# Designing a minibinder for a Frondihabitans DUF4352 protein

The target is a DUF4352 domain-containing protein from unclassified Frondihabitans.

Target sequence: MHVSDIQSVEGKGNGIGEISGPAIRFDVTVTNDGSTAVALDTAVVNVTSGAAKTPADELVSVRTGFPTSVAPGKSATAVYTFTLAKADRKDVGISFDYRAGTPVVAFTGNVPD

Starting binder: NNYEWEKKGEGFSEENLKLRIFLLLISLRRVIMKKAKSEEETKERFEKYLEKIKGIKDYLEIAEKIREFIREVKSQ

Computed backbone of the complex, before any changes:
């Protein structure tokens, strides 16, 4: 799993309970190097901020999403957007959780204002 | 102004599993919200799922259940 192209954007919230404001947008790419299809139908991506690991709200209305599965030797990329105040961009976590028996893959770092 | 991205392995410690469950619940609520017609319907459906995991003590079992709930909601 690979996270790339993290950008500071102005998020537009269109869904129920979504609030517009400062956001980050990034790509999540999954590559299947195995010999069997990898199910992504329950794949979960989240963003947290700071030592308290405060969850950021996703703008689901703009998510591109993953296919249901990824065939051997293939990759899939989904685009995610999470609202995140500029003051909360230190110690940011991005997590990917696709299968219960597999540890969560997580990245941490500071993100651009 | 530097940002560094490091892959962190997250094991099955109690603290990591608690965070995992919390994030899975947030994601379950998001998929319910996408299917529901109102915030009130979202809350009602989410609370019904929470009752199904009440009393389960094994954190990994809770995580497995929530993942199955997400699959169920997406199939509706």
């Amino acid at each position: 799993m690979h996270v790339s192209d993290i950008q500071s954007v102005e998020g537009k919230g269109n869904g129920i309970g979504e609030i517009s404001g400062p956001a980050i947008r990034f790509d999540v790419t999954v590559t299947n190097d195995g010999s069997t299809a990898v199910a992504l139908d329950t794949a979960v991506v989240n963003v947290t901020s700071g030592a308290a690991k405060t969850p950021a709200d996703e703008l689901v209305s703009v998510r591109t999403g993953f296919p249901t599965s990824v065939a051997p030797g293939k990759s899939a990329t989904a685009v995610y957007t999470f609202t995140l105040a500029k003051a909360d961009r230190k110690d940011v976590g991005i997590s990917f959780d696709y299968r219960a028996g597999t540890p969560v893959v997580a990245f941490t770092g500071n993100v651009p204002d | 102004n530097n940002y560094e991205w490091e892959k962190k392995g997250e094991g099955f410690s109690e603290e990591n599993l608690k965070l995992r469950i919390f994030l899975l619940l947030i994601s379950l609520r998001r998929v319910i919200m996408k299917k529901a017609k109102s915030e009130e319907e979202t809350k009602e459906r989410f609370e019904k799922y929470l009752e199904k995991i009440k009393g389960i003590k094994d954190y990994l079992e809770i995580a497995e259940k929530i993942r199955e709930f997400i699959r169920e909601v997406k199939s509706q």

All structures and outcomes here are computed predictions, and none has been checked by experiment.

## Round 1: Glu6Ser/Arg30Lys

How does the starting binder fare with Glu6Ser/Arg30Lys?

It ranks worse and is set aside. Originally, binder Glu6 pairs its backbone with target Thr108, while Arg30 hydrogen-bonds to target Asn46 and the Ala56 backbone. Lysine may be unable to reproduce that network, but the new complex cannot be modelled reliably, so the cause stays open.

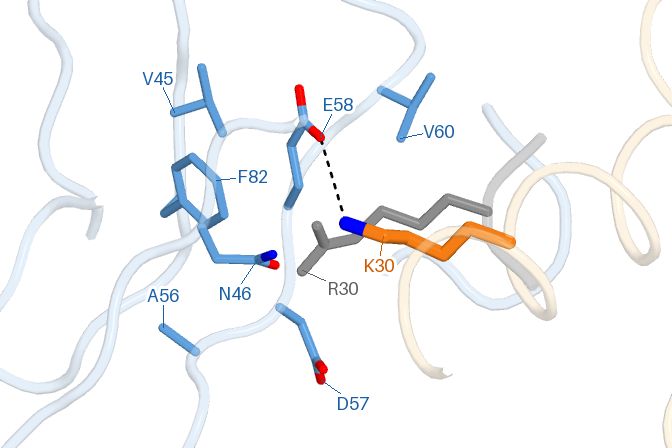
Arg30Lys near target Asn46, Ala56 and Glu58, with the old side chain gray, the new one orange and target residues blue. In every panel, a dashed line is a polar contact in that particular model; only those that persist from model to model count as bonds in the text.

## Round 2: Met33Ala/Arg67Phe

What does Met33Ala/Arg67Phe do?

The pair is predicted to improve binding greatly, giving the best design so far. In the binder's third helix, Phe67 gives up arginine's hydrogen bonds and its salt bridge to target Asp97, but lies against target Thr42 and the stretch from Asp97 to Ala100. Ala33 loses methionine's contact with target Ile16. Burying a ring plausibly pays more than the polar bonds did, though neither change is tested alone.

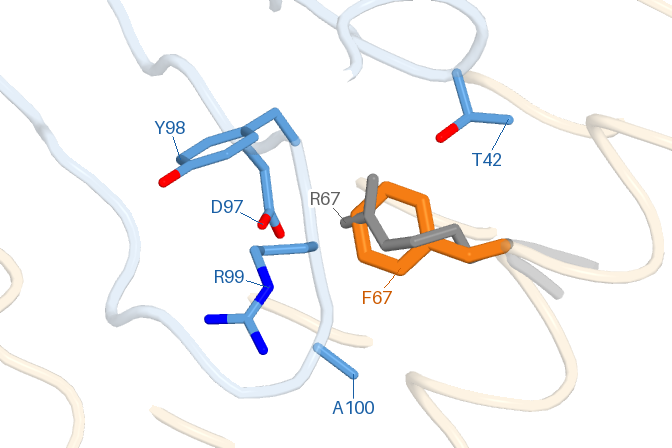
Arg67Phe beside target Thr42 and Asp97 through Ala100.

## Round 3: Glu64Asp/Lys74Ile

What follows from Glu64Asp/Lys74Ile in the third helix?

The design ranks far worse, and both changes are dropped. The shorter Asp64 no longer reaches target Ala100, and Ile74 cannot make lysine's hydrogen bond to the target's Asp41 backbone. Binder Arg20 also loses bonds to the target backbone at Ala100 and Thr102, suggesting wider loosening.

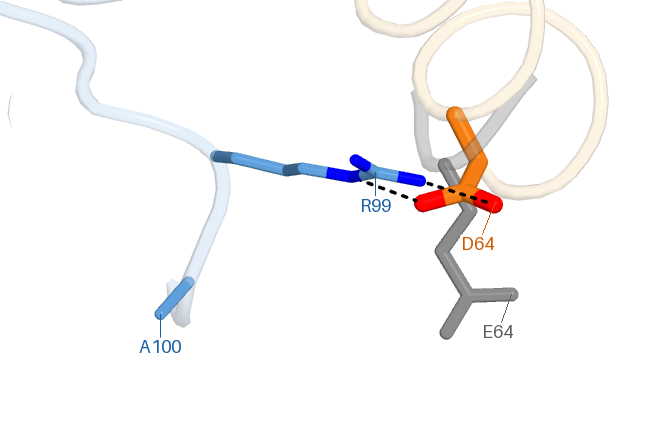
Glu64Asp near target Arg99 and Ala100.

## Round 4: Arg71Glu/Lys74Phe

How does Arg71Glu/Lys74Phe compare with the best design so far?

It is predicted to bind much worse and is rejected. Binder Arg71 forms a salt bridge with target Asp41, whereas Glu71 puts like charges together. Phe74 touches target Asp41 and Thr42 but forfeits lysine's hydrogen bond. This acidic spot seems to prefer positive partners.

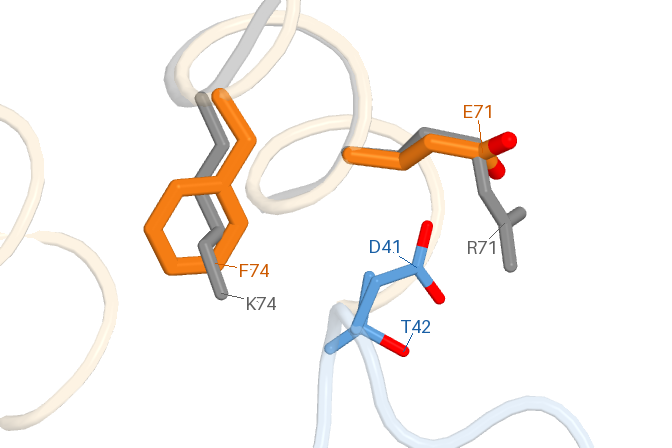
Arg71Glu/Lys74Phe beside target Asp41 and Thr42.

## Round 5: Asn1Ser/Glu10Leu

Where does Asn1Ser/Glu10Leu leave the binder?

It ranks better, and both changes stay. Glu10, on the binder's strand, has no lasting target contact in the preceding design. Leu10 pairs backbones with target Val104 and rests against Val104 and Ala106, a nonpolar surface that probably suits leucine. Position 1 only grazes the target either way, making Leu10 the likelier contributor.

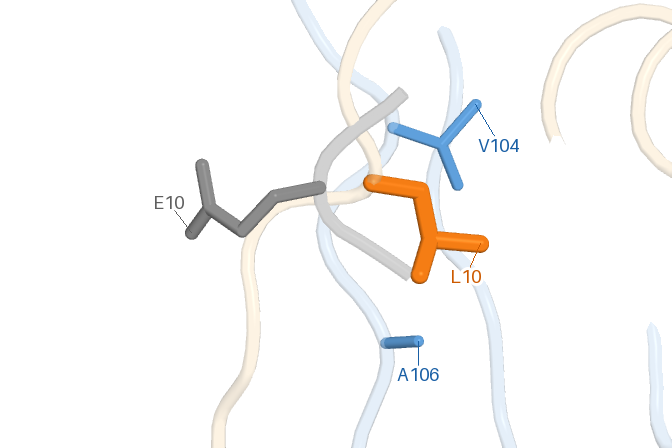
Glu10Leu against target Val104 and Ala106.

## Round 6: Gly9Leu/Leu19Phe

What is the effect of Gly9Leu/Leu19Phe?

The pair is expected to help and joins the best design so far. Binder Gly9 hardly meets the target, while Leu9 covers target Val105 and may steady the strand. In the first helix, Phe19 keeps leucine's contact with target Lys53 and adds Thr48. Either could be responsible.

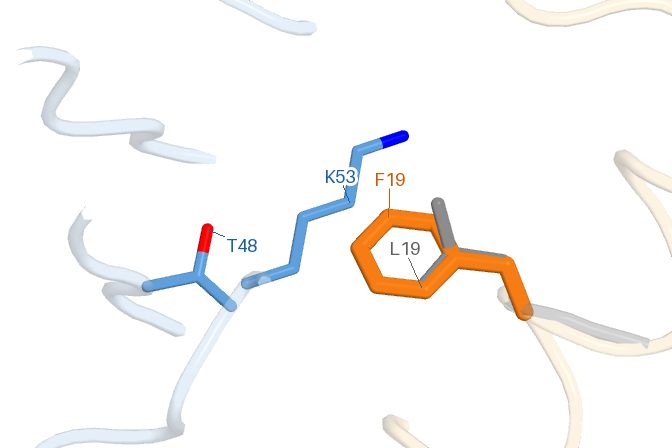
Leu19Phe next to target Thr48 and Lys53.

## Round 7: Lys7Arg/Leu24Arg

What happens with Lys7Arg/Leu24Arg?

These changes are predicted to impair binding severely and are discarded. Binder Lys7 hydrogen-bonds to the target's Met1 backbone and lies along Val105 and Phe107; Leu24 just brushes target Val44 and Asp97. A long, charged side chain may fit poorly at 24, but no dependable pose emerges to show it.

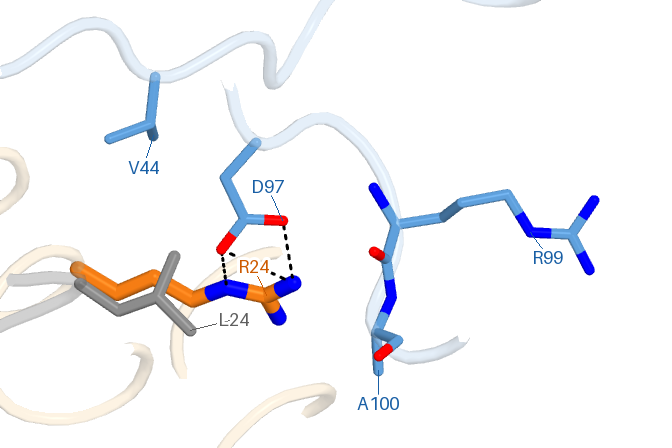
Leu24Arg near target Val44, Asp97 and Arg99.

## Round 8: Leu23Pro/Ala36Glu

How does the binder respond to Leu23Pro/Ala36Glu?

It ranks far worse, so neither change is kept. Binder Leu23 contacts target Asn46 and hydrogen-bonds to it through its own backbone, while Ala36 is peripheral, near target Ile16. Proline could distort the first helix and remove useful bulk, although the new binding arrangement is too uncertain to interpret.

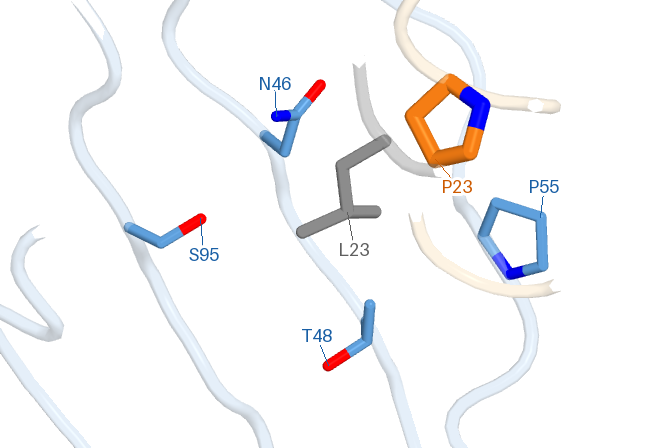
Leu23Pro near target Asn46, Thr48 and Pro55.

## Round 9: Ser27Tyr/Ala36Asp

What comes of Ser27Tyr/Ala36Asp?

The pair is expected to hurt and is left behind. Binder Tyr27 retains serine's contact with target Val44 but trades a hydrogen bond to Asn46 for one to Arg63. Asp36 loses a faint contact with target Ile16. A small polar residue may fit best at 27, though the aspartate could also contribute.

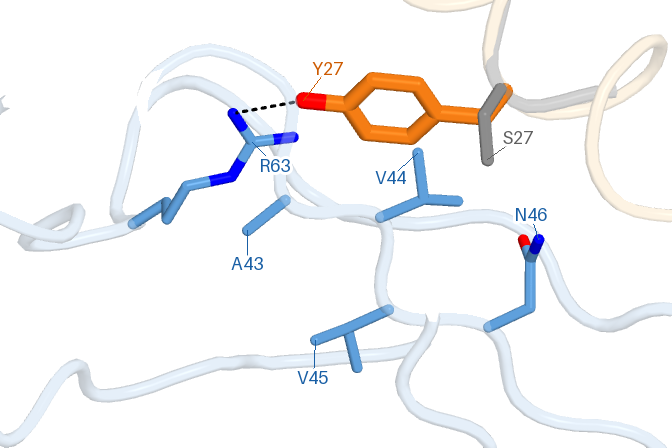
Ser27Tyr among target Val44, Asn46 and Arg63.

## Round 10: Lys7Val/Leu9Phe

How does the binder's strand take Lys7Val/Leu9Phe?

The ranking is about the same, and the best design so far stands. Val7 still touches target Phe107 but loses Val105 and the bond to Met1. Phe9 covers target Val105 as leucine does. The lysine's hydrogen bond appears dispensable, unless the changes offset each other.

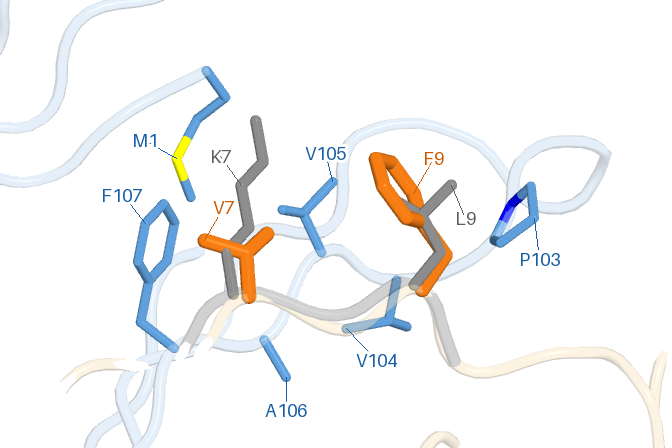
Lys7Val/Leu9Phe beside target Met1, Val105 and Phe107.

## Round 11: Glu6Asp/Phe19Ile

What does Glu6Asp/Phe19Ile bring?

Predicted binding is essentially unchanged, and the pair is not adopted. Binder Asp6 preserves the backbone pairing with target Thr108. Ile19 keeps target Lys53 but loses Thr48, which binder Leu23 picks up. A ring at 19 therefore seems optional.

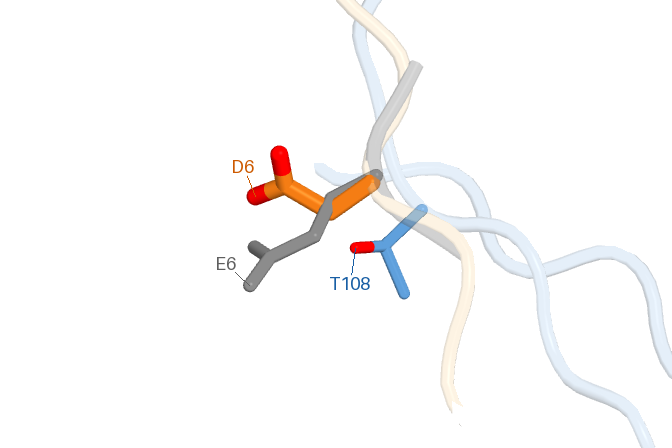
Glu6Asp beside target Thr108.

## Round 12: Tyr3Phe/Lys37Leu

What about Tyr3Phe/Lys37Leu, in the binder's loops?

The variant ranks roughly level and is not carried forward. Phe3 settles against target Ile6, where tyrosine only skims Asn110. Position 37 remains at the fringe of target Ile16. Added hydrophobicity at these edges apparently offers little.

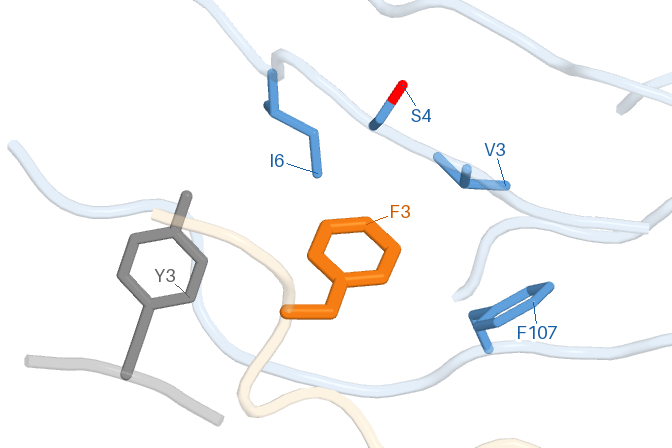
Tyr3Phe near target Ile6 and Phe107, with the old binder laid onto the new pose.

## Round 13: Leu60Met/Phe67Tyr

How does Leu60Met/Phe67Tyr turn out?

It is predicted to bind worse and is passed over. Binder Met60 touches target Ala100 just as leucine does. Tyr67 keeps most of phenylalanine's neighbours but loses target Asp97, and binder Glu64 slips off Ala100. The added hydroxyl may disturb the ring's fit, though its effect is not isolated.

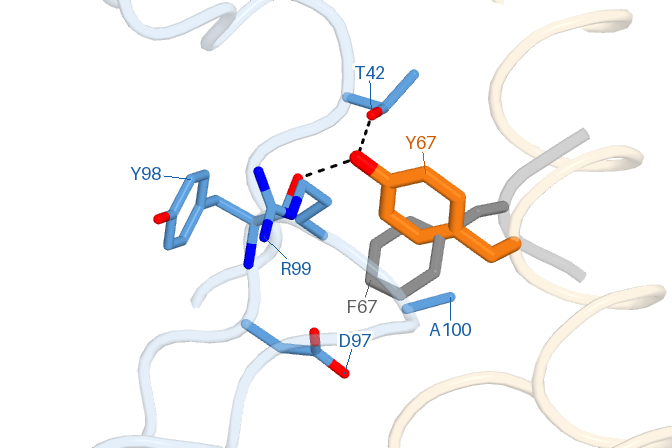
Phe67Tyr beside target Thr42 and Asp97 through Ala100.

## Round 14: Leu23Ala/Lys34Arg

What results from Leu23Ala/Lys34Arg?

The design ranks far worse and is abandoned. Beforehand, binder Leu23 sits against target Asn46 and Lys34 against Val60; afterwards, the model cannot place the binder with confidence. Alanine favors helices, so this result and the proline's together suggest that leucine's bulk matters, although each comes with another change.

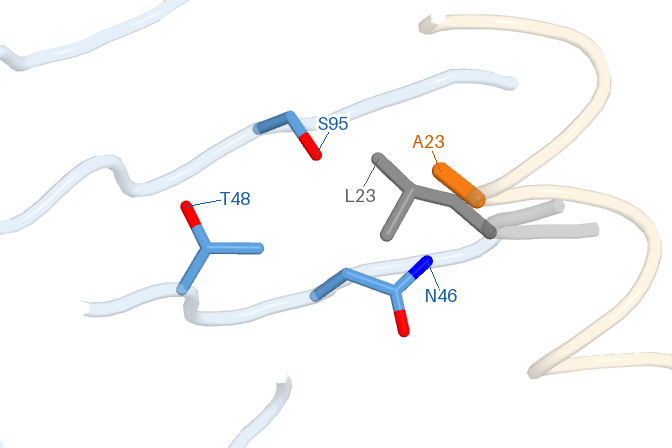
Leu23Ala near target Asn46, Thr48 and Ser95.

## Round 15: Phe12Gln/Arg71Lys

How does Phe12Gln/Arg71Lys perform?

It is predicted to impair binding, so the best design so far remains. Binder Phe12 lies across target Gly101, Thr102 and Pro103, contacts that glutamine does not sustain. Lys71 preserves both the salt bridge to target Asp41 and the contact with Thr42, leaving the lost ring as the likelier cause.

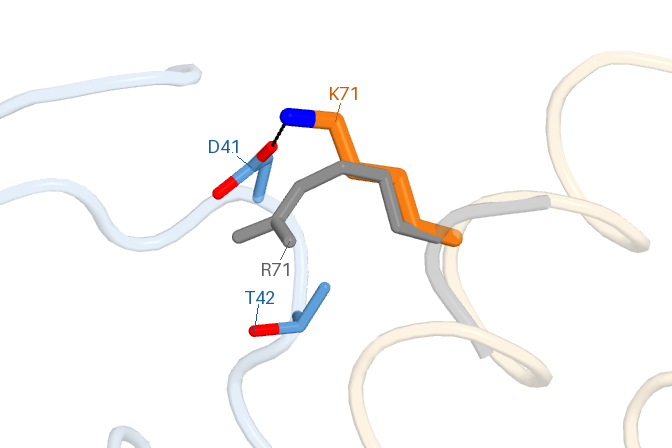
Arg71Lys beside target Asp41 and Thr42.

## Round 16: Phe22Leu/Leu24Val

What does Phe22Leu/Leu24Val do in the first helix?

The pair is expected to hurt badly and is not retained. Binder Phe22 rests on target Pro55, which Leu22 fails to hold, while position 24 stays marginal. The binder shifts, and its Trp5 loses target Ile6, Val92 and Ile94. The contact between ring and proline may help set the whole orientation.

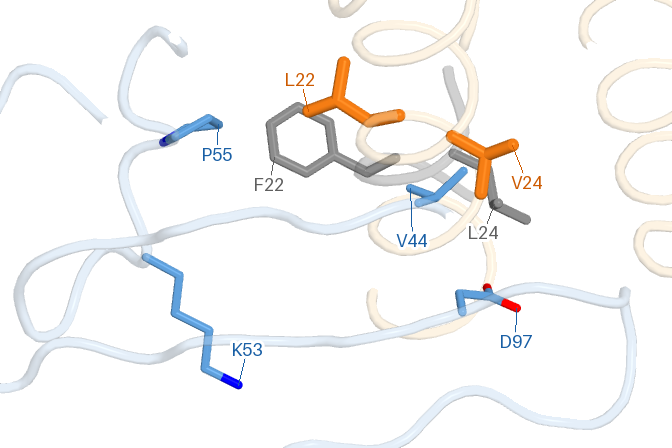
Phe22Leu/Leu24Val near target Val44, Pro55 and Asp97.

## The resulting design

The best design overall comes from round 6 and carries Asn1Ser/Gly9Leu/Glu10Leu/Leu19Phe/Met33Ala/Arg67Phe. It ranks far better than the start, with a confidently predicted interface.

Final binder: SNYEWEKKLLGFSEENLKFRIFLLLISLRRVIAKKAKSEEETKERFEKYLEKIKGIKDYLEIAEKIFEFIREVKSQ

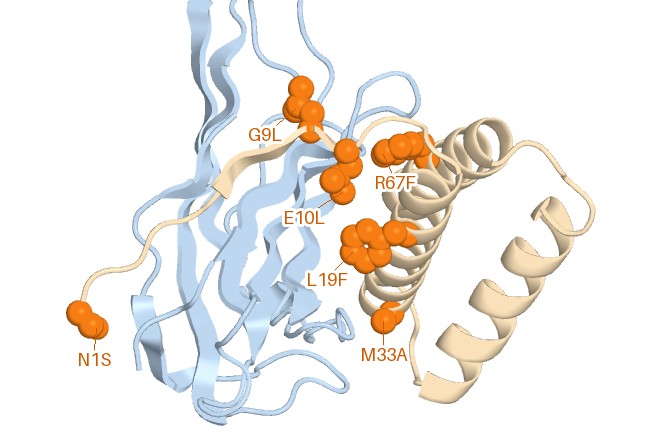
The final complex, with the target pale blue, the binder pale orange and side chains that differ from the start as orange spheres.

## What this target wants from a binder

The predictions favor a binder strand that pairs with target Val104, Ala106 and Thr108, with hydrophobic side chains at binder positions 9 and 10. Flanking it, Trp5 nestles among target Ile6, Val92, Ile94 and Phe107, and Phe12 covers the loop around Pro103.

In the binder's first helix, they favor a ring at 22 against target Pro55, leucine at 23, and Ser27 and Arg30 bonding to target Asn46. Binder Arg20 forms a salt bridge with target Asp97, though neither it nor Trp5 is ever varied. In the third helix, the preference is for phenylalanine at 67 between target Thr42 and Ala100, Glu64 reaching Ala100, and positive residues at 71 and 74 facing target Asp41.

Since all changes come in pairs, individual preferences remain inferences. The predictions argue against negative charge beside target Asp41, arginine at binder position 24, shrinking 22 or 23, and enlarging 27, while leaving some freedom at 3, 19 and 37.